Side-chain swaps in a nanobody against an Rrf2 family regulator

A surface rich in proline, alanine and glycine offers a binder few large side chains to grip, so recognition must draw on close packing, exposed backbone and scattered charges. This was the problem posed by a patch of helices and loops on an Rrf2 family transcriptional regulator from Holophagaceae. All structures and binding effects described here were computed, not measured.

Target sequence: MPIFSLSVFYAFRTLGHLRGPGEGWVRVEILSERTAAPGPFLAKVLQALQKAGVVDSLRGRNGGFRLRVAPTGLPLAAIVDALDGTGWRHACLLGVGTCTGRAGCPAEACCRDLRDKLVAELERLTVADLGPILAAAPLQEAAVQMGA

Starting nanobody (VHH) sequence: DVQLVESGGGLVQAGGSLRLSCAASGFTSDIVVDYWGRQAPGKGREWVSGIDVSSGSTAYASSVKGRFTISRDNAKNTLYLQMNNLKPEDTALYYCVKASEYDDDSGYYYKSTRYWGQGTQVTVSS

Co-folded model of the target and the binder:
Amino acid sequence: MPIFSLSVFYAFRTLGHLRGPGEGWVRVEILSERTAAPGPFLAKVLQALQKAGVVDSLRGRNGGFRLRVAPTGLPLAAIVDALDGTGWRHACLLGVGTCTGRAGCPAEACCRDLRDKLVAELERLTVADLGPILAAAPLQEAAVQMGA
Amino acid sequence: DVQLVESGGGLVQAGGSLRLSCAASGFTSDIVVDYWGRQAPGKGREWVSGIDVSSGSTAYASSVKGRFTISRDNAKNTLYLQMNNLKPEDTALYYCVKASEYDDDSGYYYKSTRYWGQGTQVTVSS
Repeated sequence: MPIFSLSVFYAFRTLGHLRGPGEGWVRVEILSERTAAPGPFLAKVLQALQKAGVVDSLRGRNGGFRLRVAPTGLPLAAIVDALDGTGWRHACLLGVGTCTGRAGCPAEACCRDLRDKLVAELERLTVADLGPILAAAPLQEAAVQMGA
Repeated sequence: DVQLVESGGGLVQAGGSLRLSCAASGFTSDIVVDYWGRQAPGKGREWVSGIDVSSGSTAYASSVKGRFTISRDNAKNTLYLQMNNLKPEDTALYYCVKASEYDDDSGYYYKSTRYWGQGTQVTVSS
């Protein structure tokens, strides 16, 4: 399992293929093919993002999904907050609980530093950065499609 | 020089309202999106709400949806955040961000520049 939930993992892979308002819609079938995500799971992720006001949807053969604002206006941390709530910002990186900053945890200083840096990077990166990231990893899409 | 100045923060009791403003000057780039973020003491920066400049389309974090309203006054180049039904957990430094974009050598992907305000403090007492 990556550091983030499965929903966030697929959102990051999917949102790089979406455009802002005033541009074309992208159908879920196209997104499923490009991400190698199961269509029903991807639809659930996109519906959660729509409920959170991150994406719009349009029904019909010319419809699909698009971002509600330009990609550069959506920090990646906002996507994680939308899908998983804000608890990830304080979660133990080892997965055993919530990091309260209490003395006595032997990993506290290291985990706090790593988590704080991760949060800062997700605040700096935006949906506009997902395209270059996806372009740098095209082999992962090809490998995931073997079960189609 | 690009400058963003927030105002309208202050101390308010829970259930109250505040309206934040973000005045902008000195911009030479096409801004495509504005947003508000906030930072509570000892915590990271949380995105609150964004508004697309050309379409007027808005987006909200789930924690504020239904309570906060983002808007723009294009003539004054001013961004607003109307905050209603404030809760103690809304206590934070609120800052505005304006983002531009332009084509670069990567073609398909836009490289964005973001301009940050210094922030205005909002404190909600219980």

Residues were numbered sequentially along each chain, without an antibody numbering scheme. In the starting model, the binder's CDR1 and CDR2 loops lay against target P21 and the stretch from R68 to P75, while CDR3 reached target T72, R124 and P132, among others. Each trial was made from the best design so far, called the parent.

Trial 1 made D52R+Y109F. Binder D52, in CDR2, had rested on target P21 and V69 and hydrogen-bonded to the A70 backbone, while Y109, in CDR3, lay against target P132. The variant was predicted to be a far weaker binder than the parent. It could not be placed reliably on the target, and neither swap could be blamed alone.

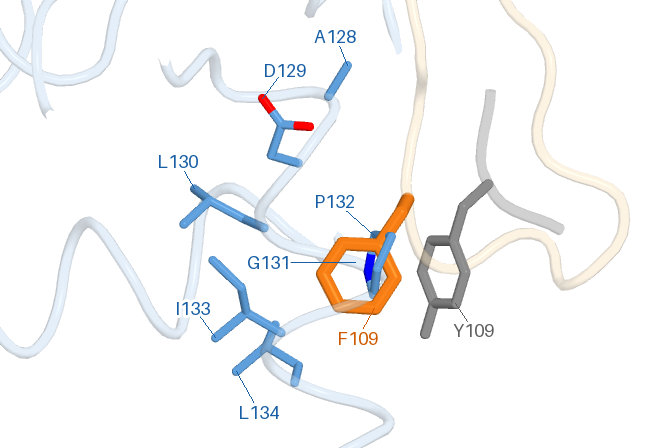
Y109F, overlaid on the parent's pose near target G131, P132 and I133, with the old side chain gray, the new one orange and target residues blue. These views use one predicted model apiece and draw its polar contacts as dashes; the description keeps to bonds found in a majority of the models.

Trial 2 made Y110W in CDR3, where the tyrosine had only grazed target A128. Compared with the parent, this binder showed a large loss of predicted affinity. No dependable binding mode emerged, perhaps because the larger indole was hard to accommodate.

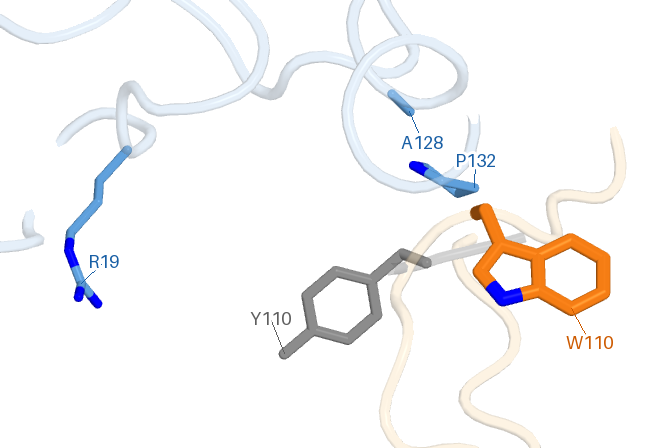
Y110W beside target R19, A128 and P132.

Trial 3 made Y108G+Y110R, replacing CDR3 tyrosines that had brushed target G16 and A128, respectively. The computed outcome was strongly positive for binding, and both swaps entered the parent. Binder G108 made no lasting contact, whereas R110 formed a salt bridge with target E23. Trading a marginal aromatic contact for a charge pair plausibly helped, although this trial did not separate the swaps.

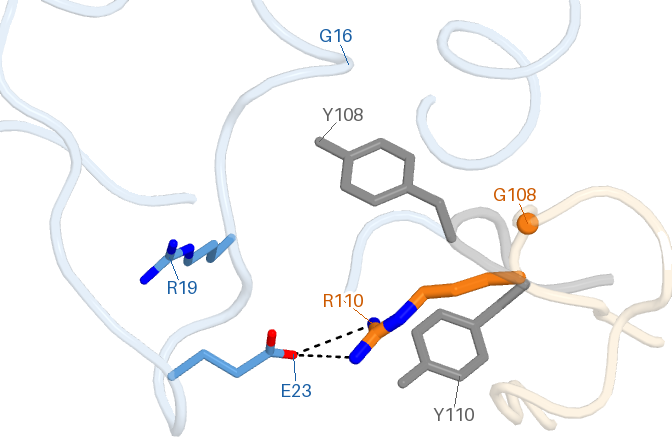
Y108G+Y110R with target G16, R19 and E23.

Trial 4 made S100H+R114W in CDR3. Binder S100 had lightly touched target T72, and R114 had hydrogen-bonded to the backbone of target R124. The variant was modelled as a much weaker binder than the parent, and its placement was uncertain. Losing arginine's flexible hydrogen-bond donor or crowding the area with rings could each have contributed.

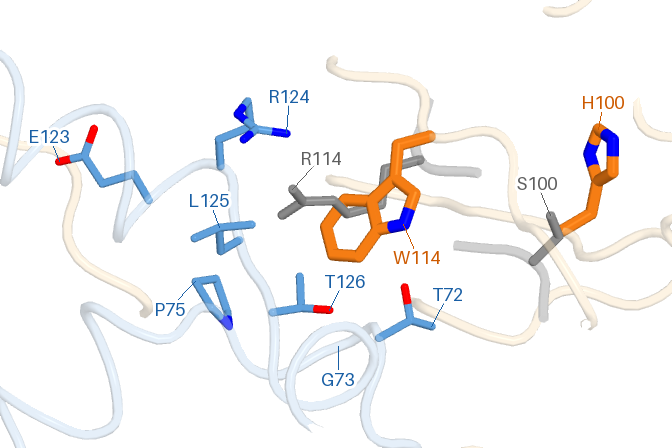
S100H+R114W, overlaid on the parent's pose near target T72, E123, R124 and T126.

Trial 5 made V32W in CDR1, where valine had sat against target A70. Relative to the parent, predicted affinity fell sharply. The model settled on no convincing complex, suggesting that tryptophan was too bulky for a contact between small aliphatic groups.

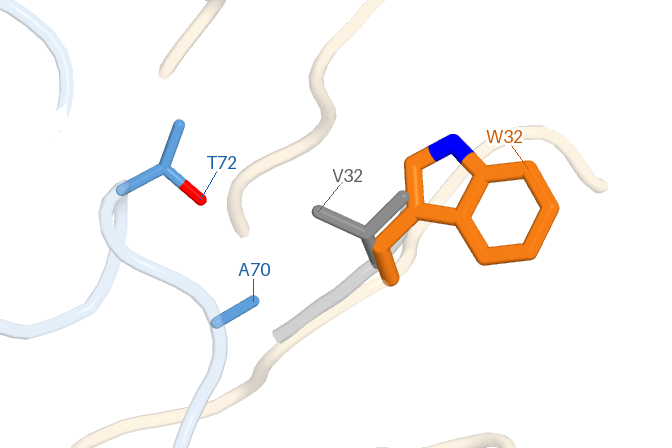
V32W beside target A70 and T72.

Trial 6 made A59G+R110K. Binder A59, in CDR2, had leaned on target R68, and R110 had paired with target E23. Against the parent, the computed outcome was negative for binding. G59 only skimmed target G53, R68 and V69, and K110 held no steady contact. Positive charge alone apparently did not preserve the salt bridge, though the missing alanine methyl may also have mattered.

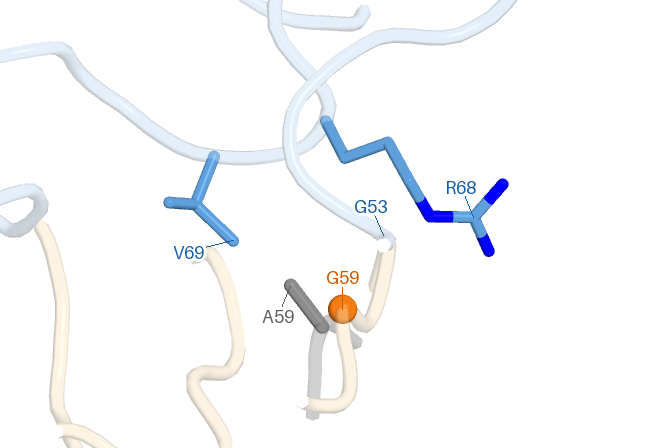
A59G with target G53, R68 and V69.

Trial 7 made G50S in CDR2, where glycine had scarcely reached target V69. The variant was predicted to be a stronger binder than the parent and replaced it. S50 nestled against target V69 and hydrogen-bonded to the G73 backbone, so a small hydroxyl probably suited this gap. Elsewhere, a backbone hydrogen bond to target E123 passed from binder framework residue R45 to W47, and packing was lost between binder R45 and target E123 and between binder Y35 and target P75.

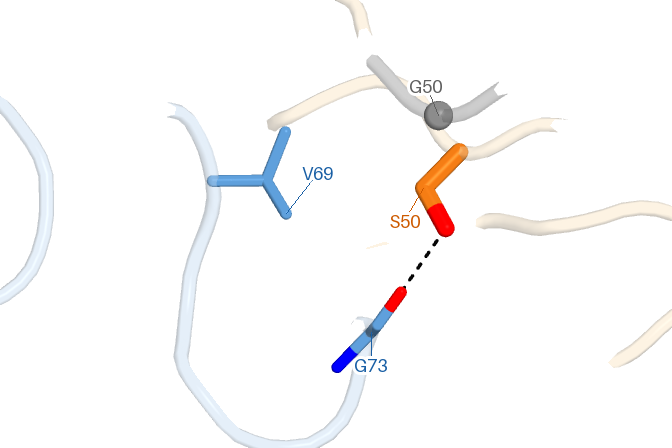
G50S beside target V69 and G73.

Trial 8 made D52L+A99N. Binder D52 had still engaged target P21, V69 and the A70 backbone, and A99, in CDR3, had rested on target T72. Compared with the parent, this binder showed a large loss of expected affinity. It had no trustworthy pose. Leucine's side chain cannot hydrogen-bond, which offered one explanation, but the larger residue at 99 offered another.

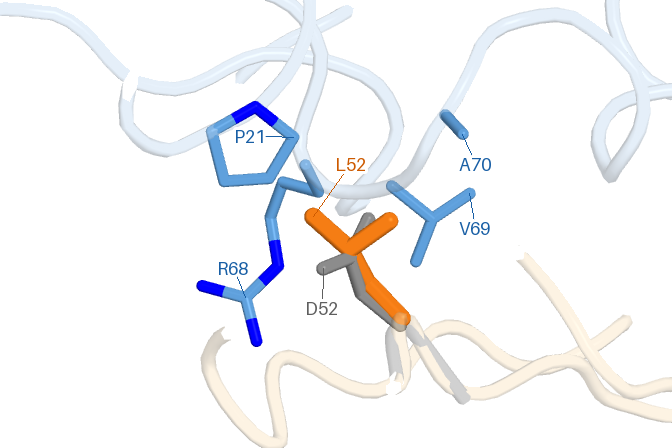
D52L, overlaid on the parent's pose near target P21, R68, V69 and A70.

Trial 9 made R110A, shortening the side chain that had paired with target E23. The computed outcome was negative for binding relative to the parent. Alanine found no stable partner on the target. This single swap supported a contribution from the arginine itself, whose reach and guanidinium group probably sustained a bridge that neither alanine nor lysine kept.

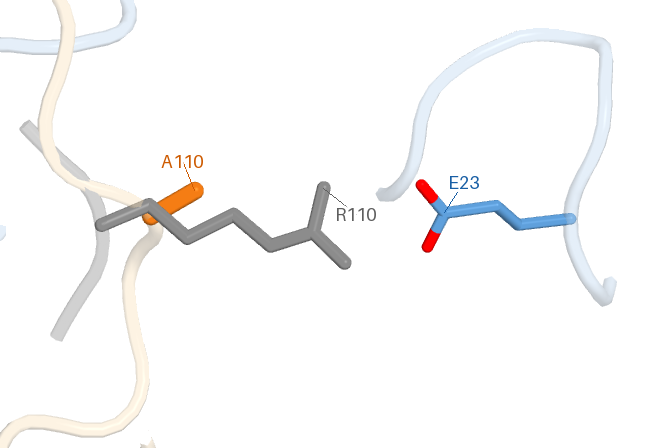
R110A with target E23.

Trial 10 made D52T alone, at the position contacting target P21, V69 and the A70 backbone. The variant was predicted to bind far more weakly than the parent. Threonine kept the P21 contact and the hydrogen bond but no longer packed against V69. Binder V32, V33 and S57 also lost interactions with target A70, V69 and R68, respectively, while binder A59 gained packing with target V69 and Y109 with target A135. The hydrogen bond therefore seemed insufficient, and aspartate's shape or charge may have helped seat CDR1 and CDR2 together.

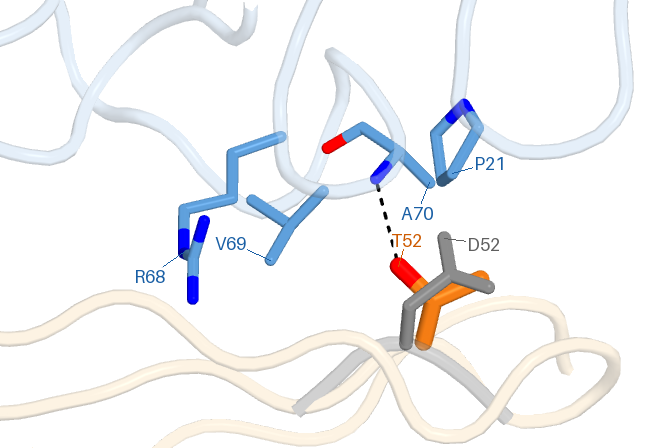
D52T among target P21, R68, V69 and A70.

Trial 11 made S50D+S55A in CDR2. Binder S50 had contacted target V69 and the G73 backbone, and S55 had lain against target P21. Predicted affinity dropped far below the parent's, and no reliable complex was obtained. A carboxylate confined near backbone carbonyls would be costly, although its effect was not separated from that of S55A.

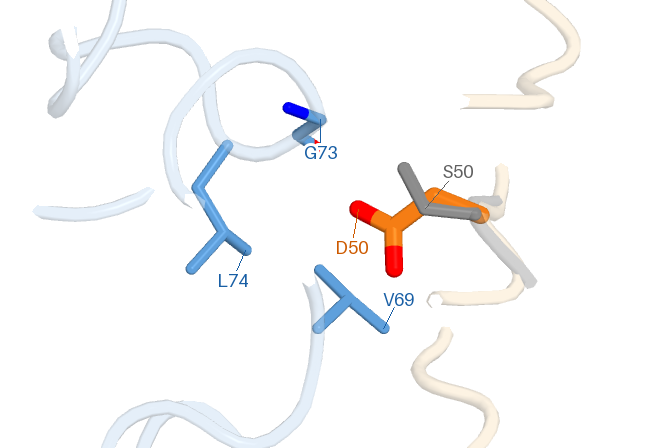
S50D, overlaid on the parent's pose near target V69, G73 and L74.

Trial 12 made V32Y, again replacing the valine that met target A70. Against the parent, the modelled outcome was negative for binding. Tyrosine made only glancing contact with A70, and binder V33 lost its packing with target V69, though binder R114 gained some with target T72. As with tryptophan, an aromatic ring appeared to fit less well than compact valine.

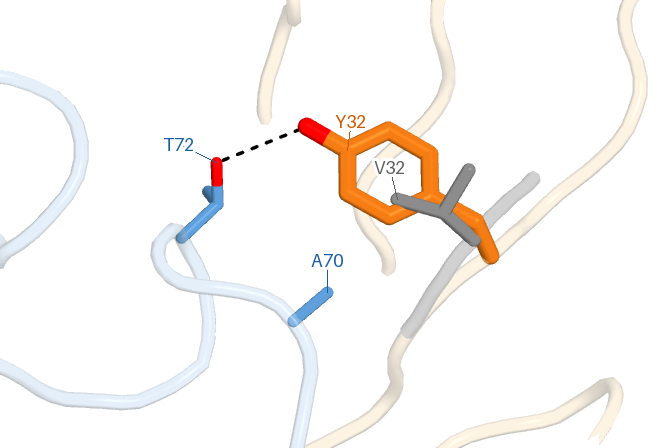
V32Y beside target A70 and T72.

Trial 13 made R110P+R114I. These binder arginines had supplied the salt bridge to target E23 and a hydrogen bond to the target R124 backbone. The variant was predicted to be a far weaker binder than the parent, with no well-defined pose. Neither new side chain could reproduce those polar interactions, and proline may also have distorted CDR3.

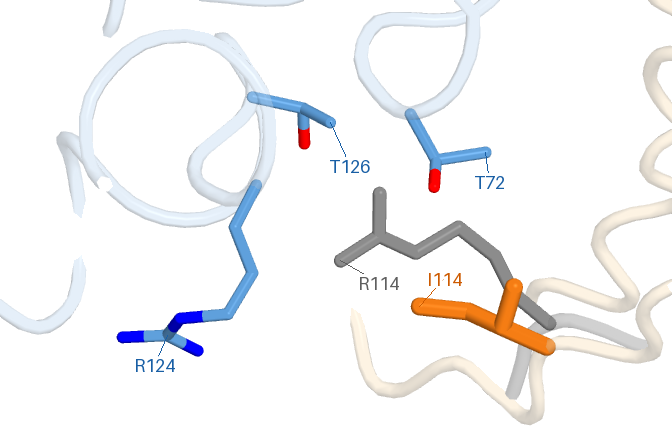
R114I, overlaid on the parent's pose near target T72, R124 and T126.

Trial 14 made S50G+D52G, at CDR2 positions that between them had touched target P21, V69, A70 and G73. Compared with the parent, this binder showed a large loss of computed affinity. Its position on the target was unresolved. Removing both side chains probably sacrificed packing and hydrogen bonding and may have loosened the loop.

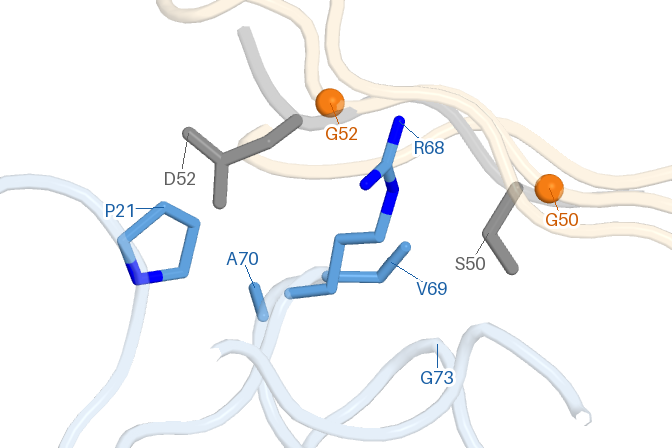
S50G+D52G with target P21, R68, V69, A70 and G73.

Trial 15 made I51R+T58G in CDR2. Binder I51 had just brushed target V69, and T58 had hydrogen-bonded through its backbone to target R68. The computed outcome was positive for binding, and both swaps were kept. R51 and G58 made the same contacts as their predecessors, so the local picture did not explain the gain. Elsewhere, binder S57 gained packing with target R68 and Y109 with target A135, and framework K65 hydrogen-bonded to the target K51 backbone. Binder V33 and S50 lost packing with target V69, as did Y35 with target G73. The binder may have settled differently, but neither swap could be credited alone.

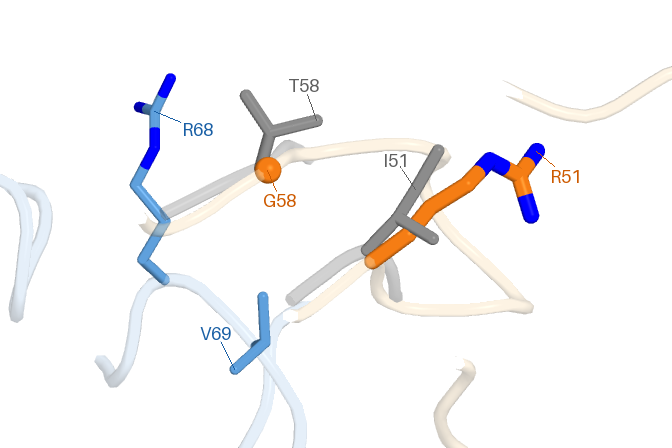
I51R+T58G beside target R68 and V69.

The best design overall carried G50S+I51R+T58G+Y108G+Y110R. It was predicted to bind far better than the starting nanobody, and its interface was modelled with confidence.

Final sequence: DVQLVESGGGLVQAGGSLRLSCAASGFTSDIVVDYWGRQAPGKGREWVSSRDVSSGSGAYASSVKGRFTISRDNAKNTLYLQMNNLKPEDTALYYCVKASEYDDDSGGYRKSTRYWGQGTQVTVSS

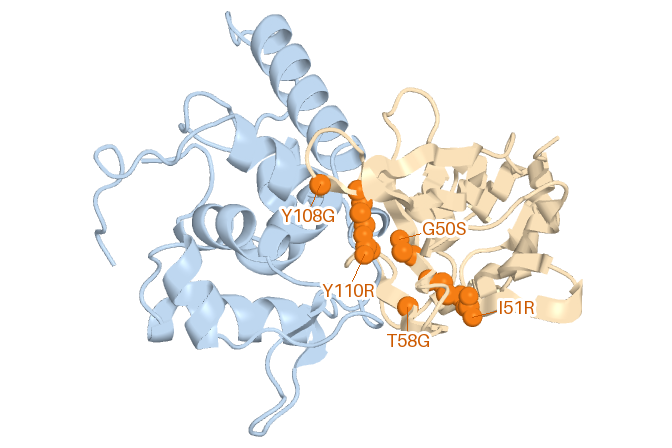
The whole final complex, with the target pale blue, the binder pale orange and side chains that differ from the start as orange spheres.

Taken together, the predictions favored compact binder residues along target R68 to G73: valine at 32 against A70, serine at 50 bonding to the G73 backbone, and especially aspartate at 52 against P21, V69 and A70. Binder position 58 bonded through its backbone and accepted glycine when paired with R51. In CDR3, the predictions favored arginine at 110 to reach target E23. Binder S55, A59, Y109 and R114 also carried the final interface, the last by hydrogen bonding to target T72, but were changed only in combinations, while contacting residues V33, W47, S57, K65, E101 and S112 went untested. The models disfavored aromatic bulk at 32, tryptophan or alanine at 110, and every variant that gave up D52, S50, R110 or R114.